# A nanobody against ClpS

The target is ClpS from a Chlorobiota bacterium, an adaptor that delivers proteins to a Clp protease. The site is a mostly helical surface with an adjoining loop, mixing acidic and nonpolar side chains.

Target sequence, possibly one domain of the protein: MFLMHSTEQAPDILEIYEIETVDSQNANGNGNVILFNDDYHTFDDVIVQILKATHCSIQKAEQYTWEVHNNGKSNVFQGSIVDCLFVSAVLEEIDLKTHIEY

Starting nanobody sequence: QVQLVESGGGLVRTGGSLRLSCAASGSIFKDFIFKWYRQAPGLQREWIATILVLGYVQYASSVEGRFTGSRENEETVYLYLNNLEPEDTAVYYCEVFLLQELEYYWGQGTQVTVSS

A model of the two together, with the target as the first chain:
Amino acid sequence: MFLMHSTEQAPDILEIYEIETVDSQNANGNGNVILFNDDYHTFDDVIVQILKATHCSIQKAEQYTWEVHNNGKSNVFQGSIVDCLFVSAVLEEIDLKTHIEY
Amino acid sequence: QVQLVESGGGLVRTGGSLRLSCAASGSIFKDFIFKWYRQAPGLQREWIATILVLGYVQYASSVEGRFTGSRENEETVYLYLNNLEPEDTAVYYCEVFLLQELEYYWGQGTQVTVSS
Repeated sequence: MFLMHSTEQAPDILEIYEIETVDSQNANGNGNVILFNDDYHTFDDVIVQILKATHCSIQKAEQYTWEVHNNGKSNVFQGSIVDCLFVSAVLEEIDLKTHIEY
Repeated sequence: QVQLVESGGGLVRTGGSLRLSCAASGSIFKDFIFKWYRQAPGLQREWIATILVLGYVQYASSVEGRFTGSRENEETVYLYLNNLEPEDTAVYYCEVFLLQELEYYWGQGTQVTVSS
């Protein structure tokens, strides 16, 4: 469950993601990025990172964060596999946990 | 440049109720996440509630069921304090996080005093 207020700072992050070339079945954006709950990030941190990763509206970023908080996870992005890899990489810059489905 | 104006504090008897308000102004952006804190004499500041842009509210366990947060509009939130007890005596603070600026602003606080 995300923290409603700041308690601790996470360290900076390394990431390595290989870009996969997906076949034509995913060219129309069949990938999904699933964001999972944790006990380390504040709502503020998560909302900001979703905005950075997906360029969605503030209202959507807040809705996704609330869904993760209450339901344990949320589908925060749908698009090509390449785009999902980039979105996941940005979310994981602050150690958020993601999974790509397609 | 964001200004926060808290109001609604005062003296109330045990079992009484108050409505606190917090109004944010001074920005063309309105996506404020409001948080309520309190600090009793000799204690650390305690988080009470967070009111999100869409109006979702989460509460500290110490006040859940007695306090209700609500958003009146983009710039104003309320905290309804019900069934007040002497241990609720504190200065109540509003904090706002403005998402477009990634900046935090604090109010000066409003005193709530609950008498026996």

All structures and outcomes are computed rather than measured, with each effect drawn from a comparison of predicted interfaces. Each variant is compared with the parent sequence, meaning the best design so far. Numbering runs sequentially along each chain and follows no antibody scheme.

## CDR2 and its neighbours

Binder Tyr56, in CDR2, rests against target Trp66. Is Y56F predicted to improve on the parent sequence?

Prediction: No, it is a step backward. The model cannot place this variant with confidence, so the contacts do not explain why removing the hydroxyl hurts here.

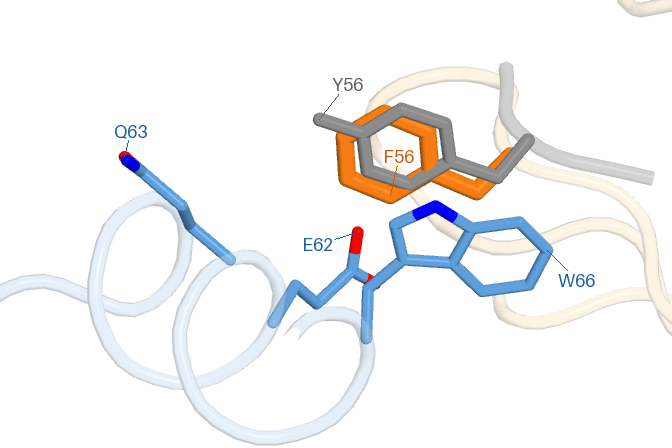
Y56F beside target Glu62, Gln63 and Trp66, with the old side chain gray, the new one orange and target residues blue. Only one of the repeated predictions is pictured each time, with dashes for its possible hydrogen bonds; a bond that most other predictions lack is treated as absent in the text.

Binder Thr50, in CDR2, hydrogen-bonds to the backbone of target Met4. Would T50I leave predicted binding unaffected?

Prediction: No, it would drop sharply, leaving no reliable pose. Isoleucine is larger and cannot make that side-chain bond, and either difference may matter.

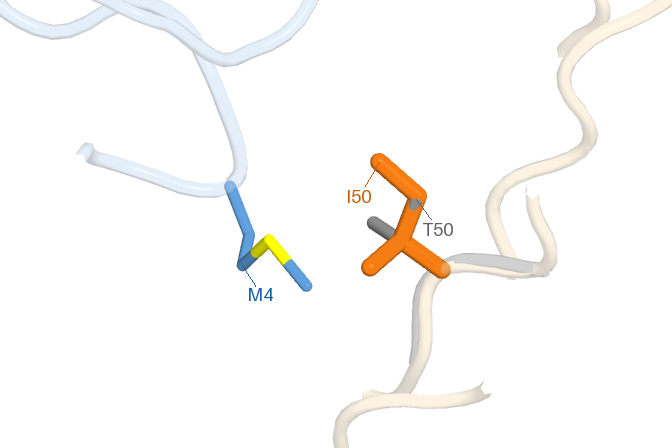
T50I overlaid on the parent pose, near target Met4.

Binder Val57, in CDR2, only grazes target Trp66. Does V57Q weaken or strengthen predicted binding?

Prediction: It weakens it, and the placement becomes uncertain. So slight a contact explains little, though valine may help shape the loop.

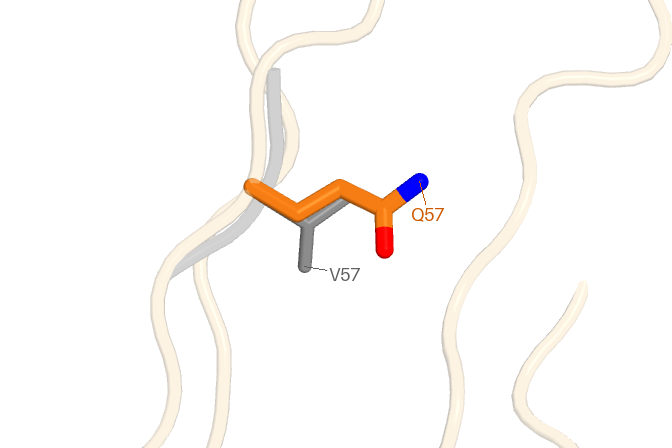
V57Q overlaid on the parent pose, with no target residue close enough to draw.

Binder Leu54, in CDR2, lies against target Gln59 and Glu62, and its backbone hydrogen-bonds to Glu62. What is the expected consequence of L54N for target engagement?

Prediction: Probably much weaker engagement, with no dependable pose. Asparagine keeps the backbone group, so the likelier cost is the nonpolar surface that leucine lays along these target side chains.

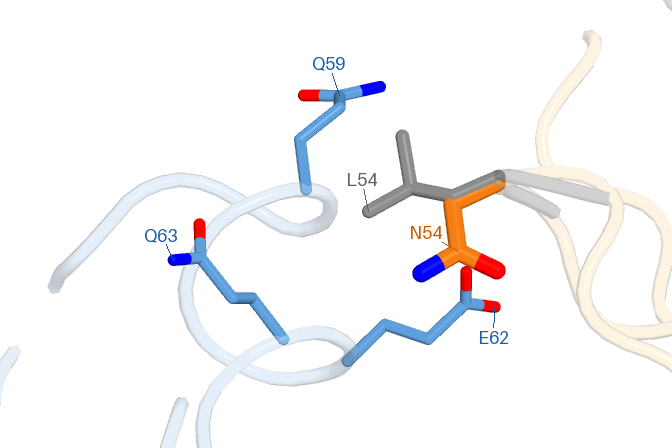
L54N overlaid on the parent pose, near target Gln59, Glu62 and Gln63.

## CDR1 and CDR2 around target Asp44, Ile47 and Trp66

Binder Ile33, in CDR1, brushes target Asp44, Ile47 and Glu62. Were the binder to carry I33R, how would it be expected to fare?

Prediction: Likely far worse than the parent sequence, and no convincing complex emerges. The nearby acids might seem to invite arginine, but its long side chain may not fit.

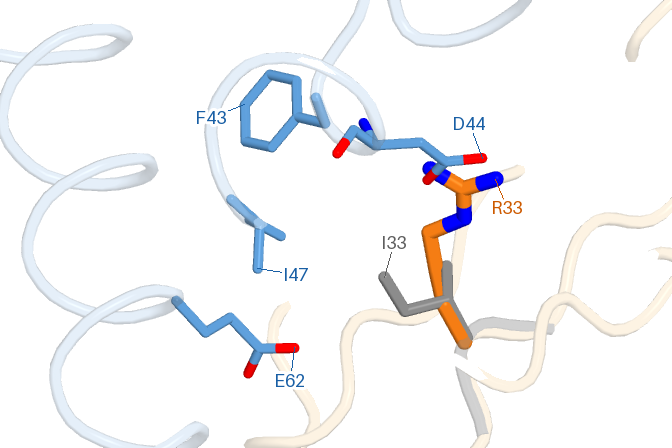
I33R overlaid on the parent pose, among target Phe43, Asp44, Ile47 and Glu62.

Binder Leu52, in CDR2, sits against target Phe43, Glu62 and Trp66. Is predicted binding preserved, improved or reduced following L52V?

Prediction: Improved, and L52V joins the parent sequence. Valine keeps target Phe43 and Glu62 and exchanges Trp66 for Ile47. The pose shifts, bringing binder Ile33 and Lys35 against target Asp44. Binder framework residue Trp47 moves from target Met4 and His5 to Thr42, and binder Thr50 loses its bond to Met4. The shorter side chain probably lets the nanobody settle better on the helical surface, making those N-terminal contacts dispensable.

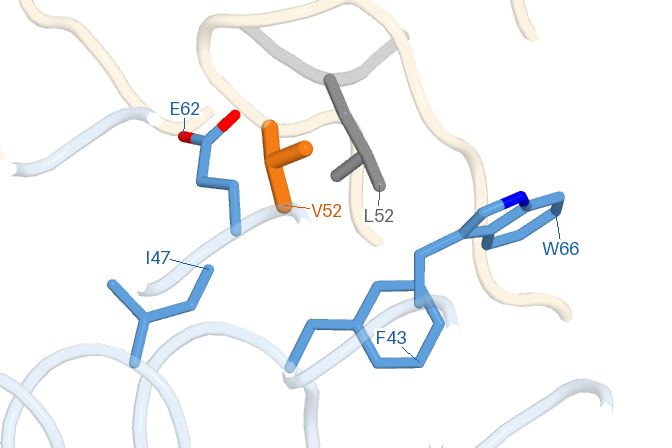
L52V among target Phe43, Ile47, Glu62 and Trp66.

Binder Lys35, in CDR1, touches target Thr42 and Asp44 and forms a salt bridge with the latter. Is K35R a predicted improvement?

Prediction: No, it is a large step backward, with no trustworthy pose. The positive charge remains, which suggests that the site also depends on lysine's slimmer tip or particular reach.

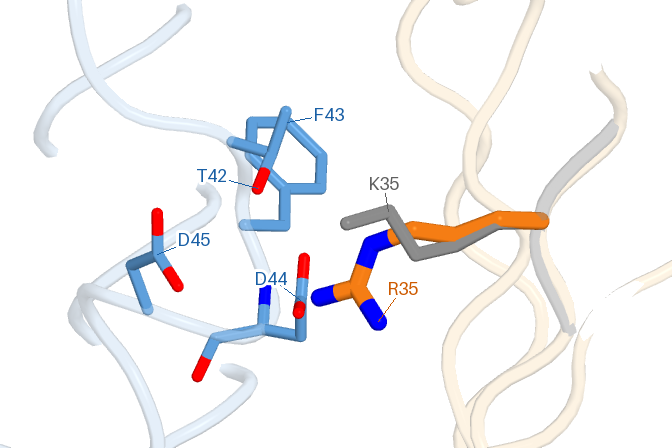
K35R overlaid on the parent pose, near target Thr42, Phe43, Asp44 and Asp45.

Binder Val57 now lightly touches target Phe43 and Trp66. Is it true that V57I would leave modelled binding unaffected?

Prediction: No, it would fall steeply, and the pose is doubtful. The contacts do not account for this. Glutamine and isoleucine are both larger than valine, so space may be limited.

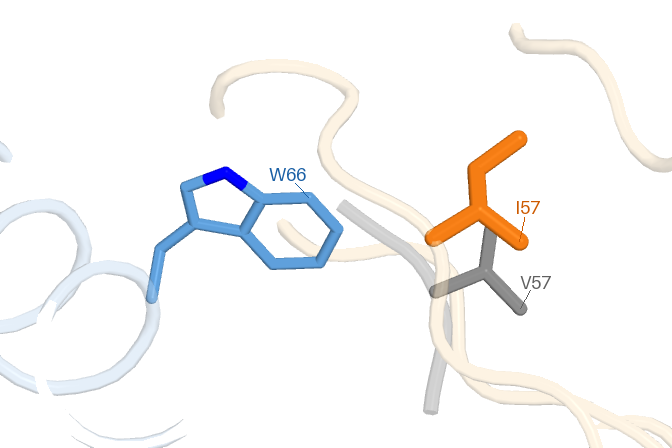
V57I near target Trp66.

Binder Ile33 now rests on target Asp44. Is I33L expected to weaken or strengthen binding?

Prediction: It weakens it greatly, and the model settles on no clear pose. Leucine matches isoleucine in size and nonpolar character, so branching close to the backbone, which arginine also lacks, may be what counts.

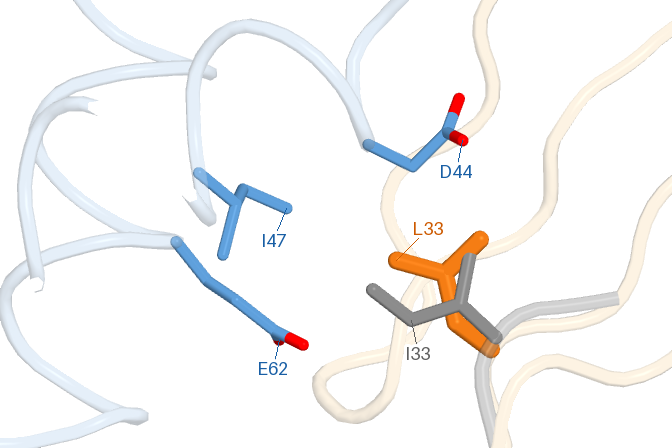
I33L near target Asp44, Ile47 and Glu62.

## Binder position 56, facing target Glu62 and Trp66

In the shifted pose, binder Tyr56 contacts both target Glu62 and Trp66. What would Y56M be predicted to do to engagement?

Prediction: Probably much weaker engagement, without a credible placement. Methionine is nonpolar but flexible, and may be a poor substitute for a flat ring beside the target's tryptophan.

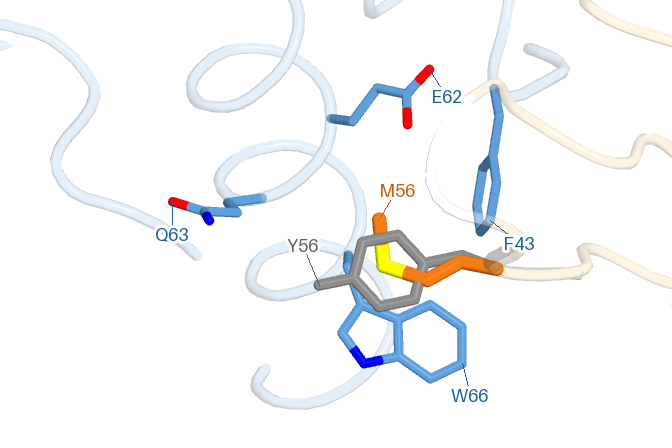
Y56M overlaid on the parent pose, near target Phe43, Glu62, Gln63 and Trp66.

With Y56R replacing that same tyrosine against target Glu62 and Trp66, how would the binder fare in the model?

Prediction: Likely far worse than the parent sequence, again with an unresolved pose. Arginine could in principle pair with the glutamate or stack on the tryptophan, but neither appears to make up for the lost ring.

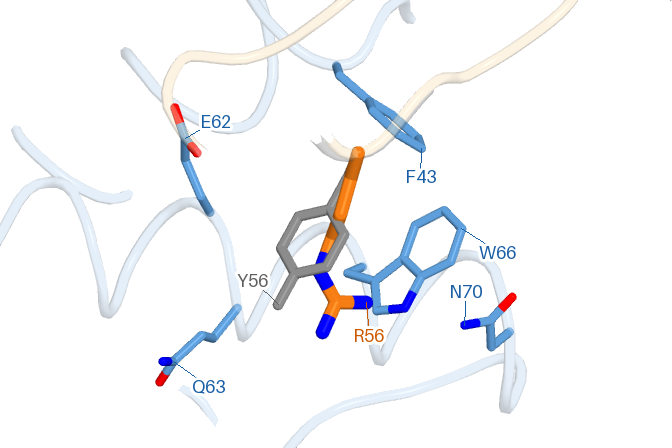
Y56R overlaid on the parent pose, near target Phe43, Glu62, Trp66 and Asn70.

Y56F now replaces the tyrosine facing target Glu62 and Trp66 in a binder carrying Val52. Is predicted binding preserved, improved or reduced?

Prediction: Improved, so the parent sequence becomes L52V/Y56F. Phenylalanine keeps both contacts and adds target Gln63. The same replacement hurts the starting design, so the shifted pose probably offers a setting better suited to a ring without a hydroxyl.

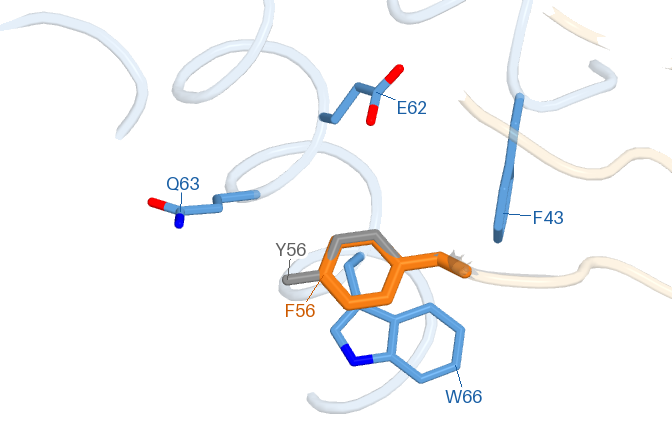
Y56F among target Phe43, Glu62, Gln63 and Trp66.

## The target stretch from His41 to Val48

Binder Ile33 still lies against target Asp44. Is I33R predicted to improve on the L52V/Y56F parent sequence?

Prediction: No, it is a major step backward, and no firm pose results. Arginine fares badly in both backgrounds, supporting the inference that shape here matters more than an opposite charge.

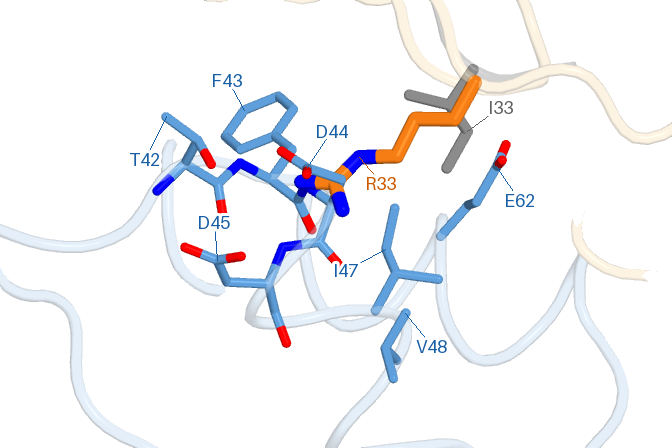
I33R overlaid on the parent pose, near target Asp44, Asp45, Ile47 and Glu62.

Binder Gln58, in CDR2, now hydrogen-bonds to the backbone of target His41 and Phe43 and touches Thr42 and Phe43. Would Q58I leave predicted binding unaffected?

Prediction: No, it would drop heavily, with the placement left in doubt. Isoleucine has no amide and would probably leave the target loop's backbone groups without a partner.

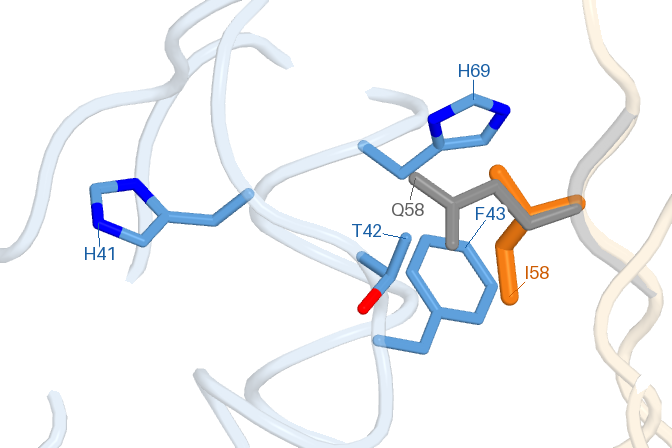
Q58I overlaid on the parent pose, near target His41, Thr42, Phe43 and His69.

Binder Phe97, in CDR3, presses on target Val48. Does F97L weaken or strengthen computed binding?

Prediction: It strengthens it greatly, and F97L is carried forward. Leucine itself only skims target Asp44 and Val48, but binder Val53 gains contact with target Ile58, and binder Leu102 with Val48. Removing the bulky ring probably lets other residues close onto the target.

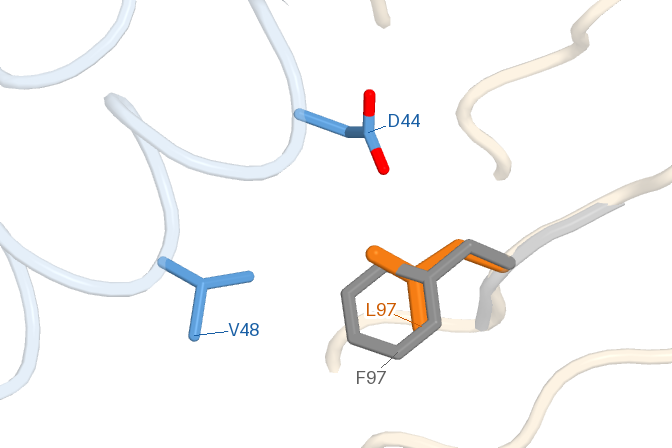
F97L near target Asp44 and Val48, with the old binder laid onto the new pose.

Binder Lys35 retains its salt bridge to target Asp44 and its contact with Thr42. What is the expected effect of K35H on engagement?

Prediction: Probably far weaker engagement, with no secure pose. Histidine is shorter and mostly uncharged at neutral pH. Together with the arginine result, this suggests that both charge and geometry matter.

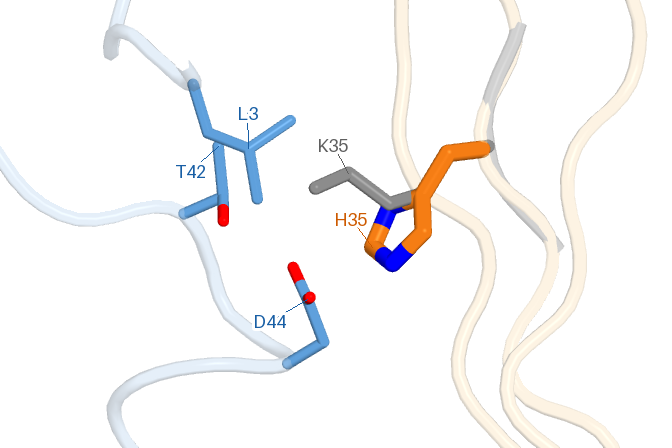
K35H overlaid on the parent pose, near target Leu3, Thr42 and Asp44.

## What this target wants from a binder

The best design is L52V/Y56F/F97L. It has a confidently modelled interface and is predicted to be far better than the start.

Final sequence: QVQLVESGGGLVRTGGSLRLSCAASGSIFKDFIFKWYRQAPGLQREWIATIVVLGFVQYASSVEGRFTGSRENEETVYLYLNNLEPEDTAVYYCEVLLLQELEYYWGQGTQVTVSS

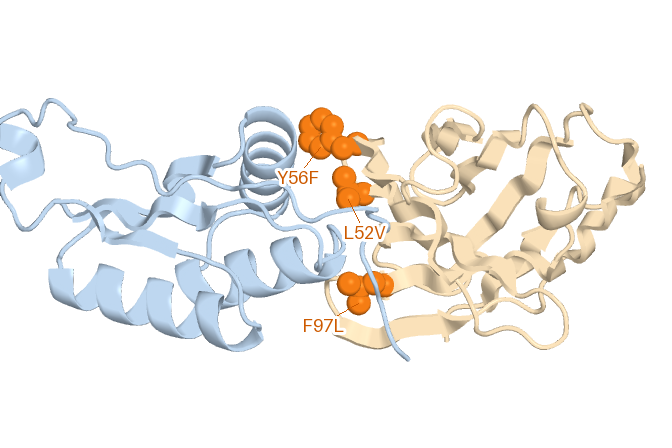
The final complex, with the target pale blue, the binder pale orange and the side chains that differ from the start as orange spheres.

Around target Asp44, the predictions favor binder Lys35 for the salt bridge and Ile33 for a close nonpolar fit that extends to target Ile47. Binder Tyr104 adds a hydrogen bond to Asp44, although no variant tests it. Against the target's His41 to Phe43 loop, they favor the hydrogen-bonding amide of binder Gln58.

Around target Glu62, they favor nonpolar CDR2 side chains: a compact valine at binder position 52, leucine at 54, and an aromatic ring at 56 against target Trp66, preferably phenylalanine once Val52 is present. The backbone of binder Val53 and Leu54 supplies the hydrogen bonds to Glu62. In CDR3, leucine is preferred to phenylalanine at 97, with the untested binder Leu99 and Leu102 covering target Ile58 and Val48.

The predictions discourage introducing arginine merely because acids are nearby, enlarging binder Val57, or assuming that similar residues are interchangeable at binder positions 33 and 35. All three retained replacements make a side chain smaller while leaving it nonpolar, and Y56F shows that the predicted value of a replacement can depend on the rest of the binder.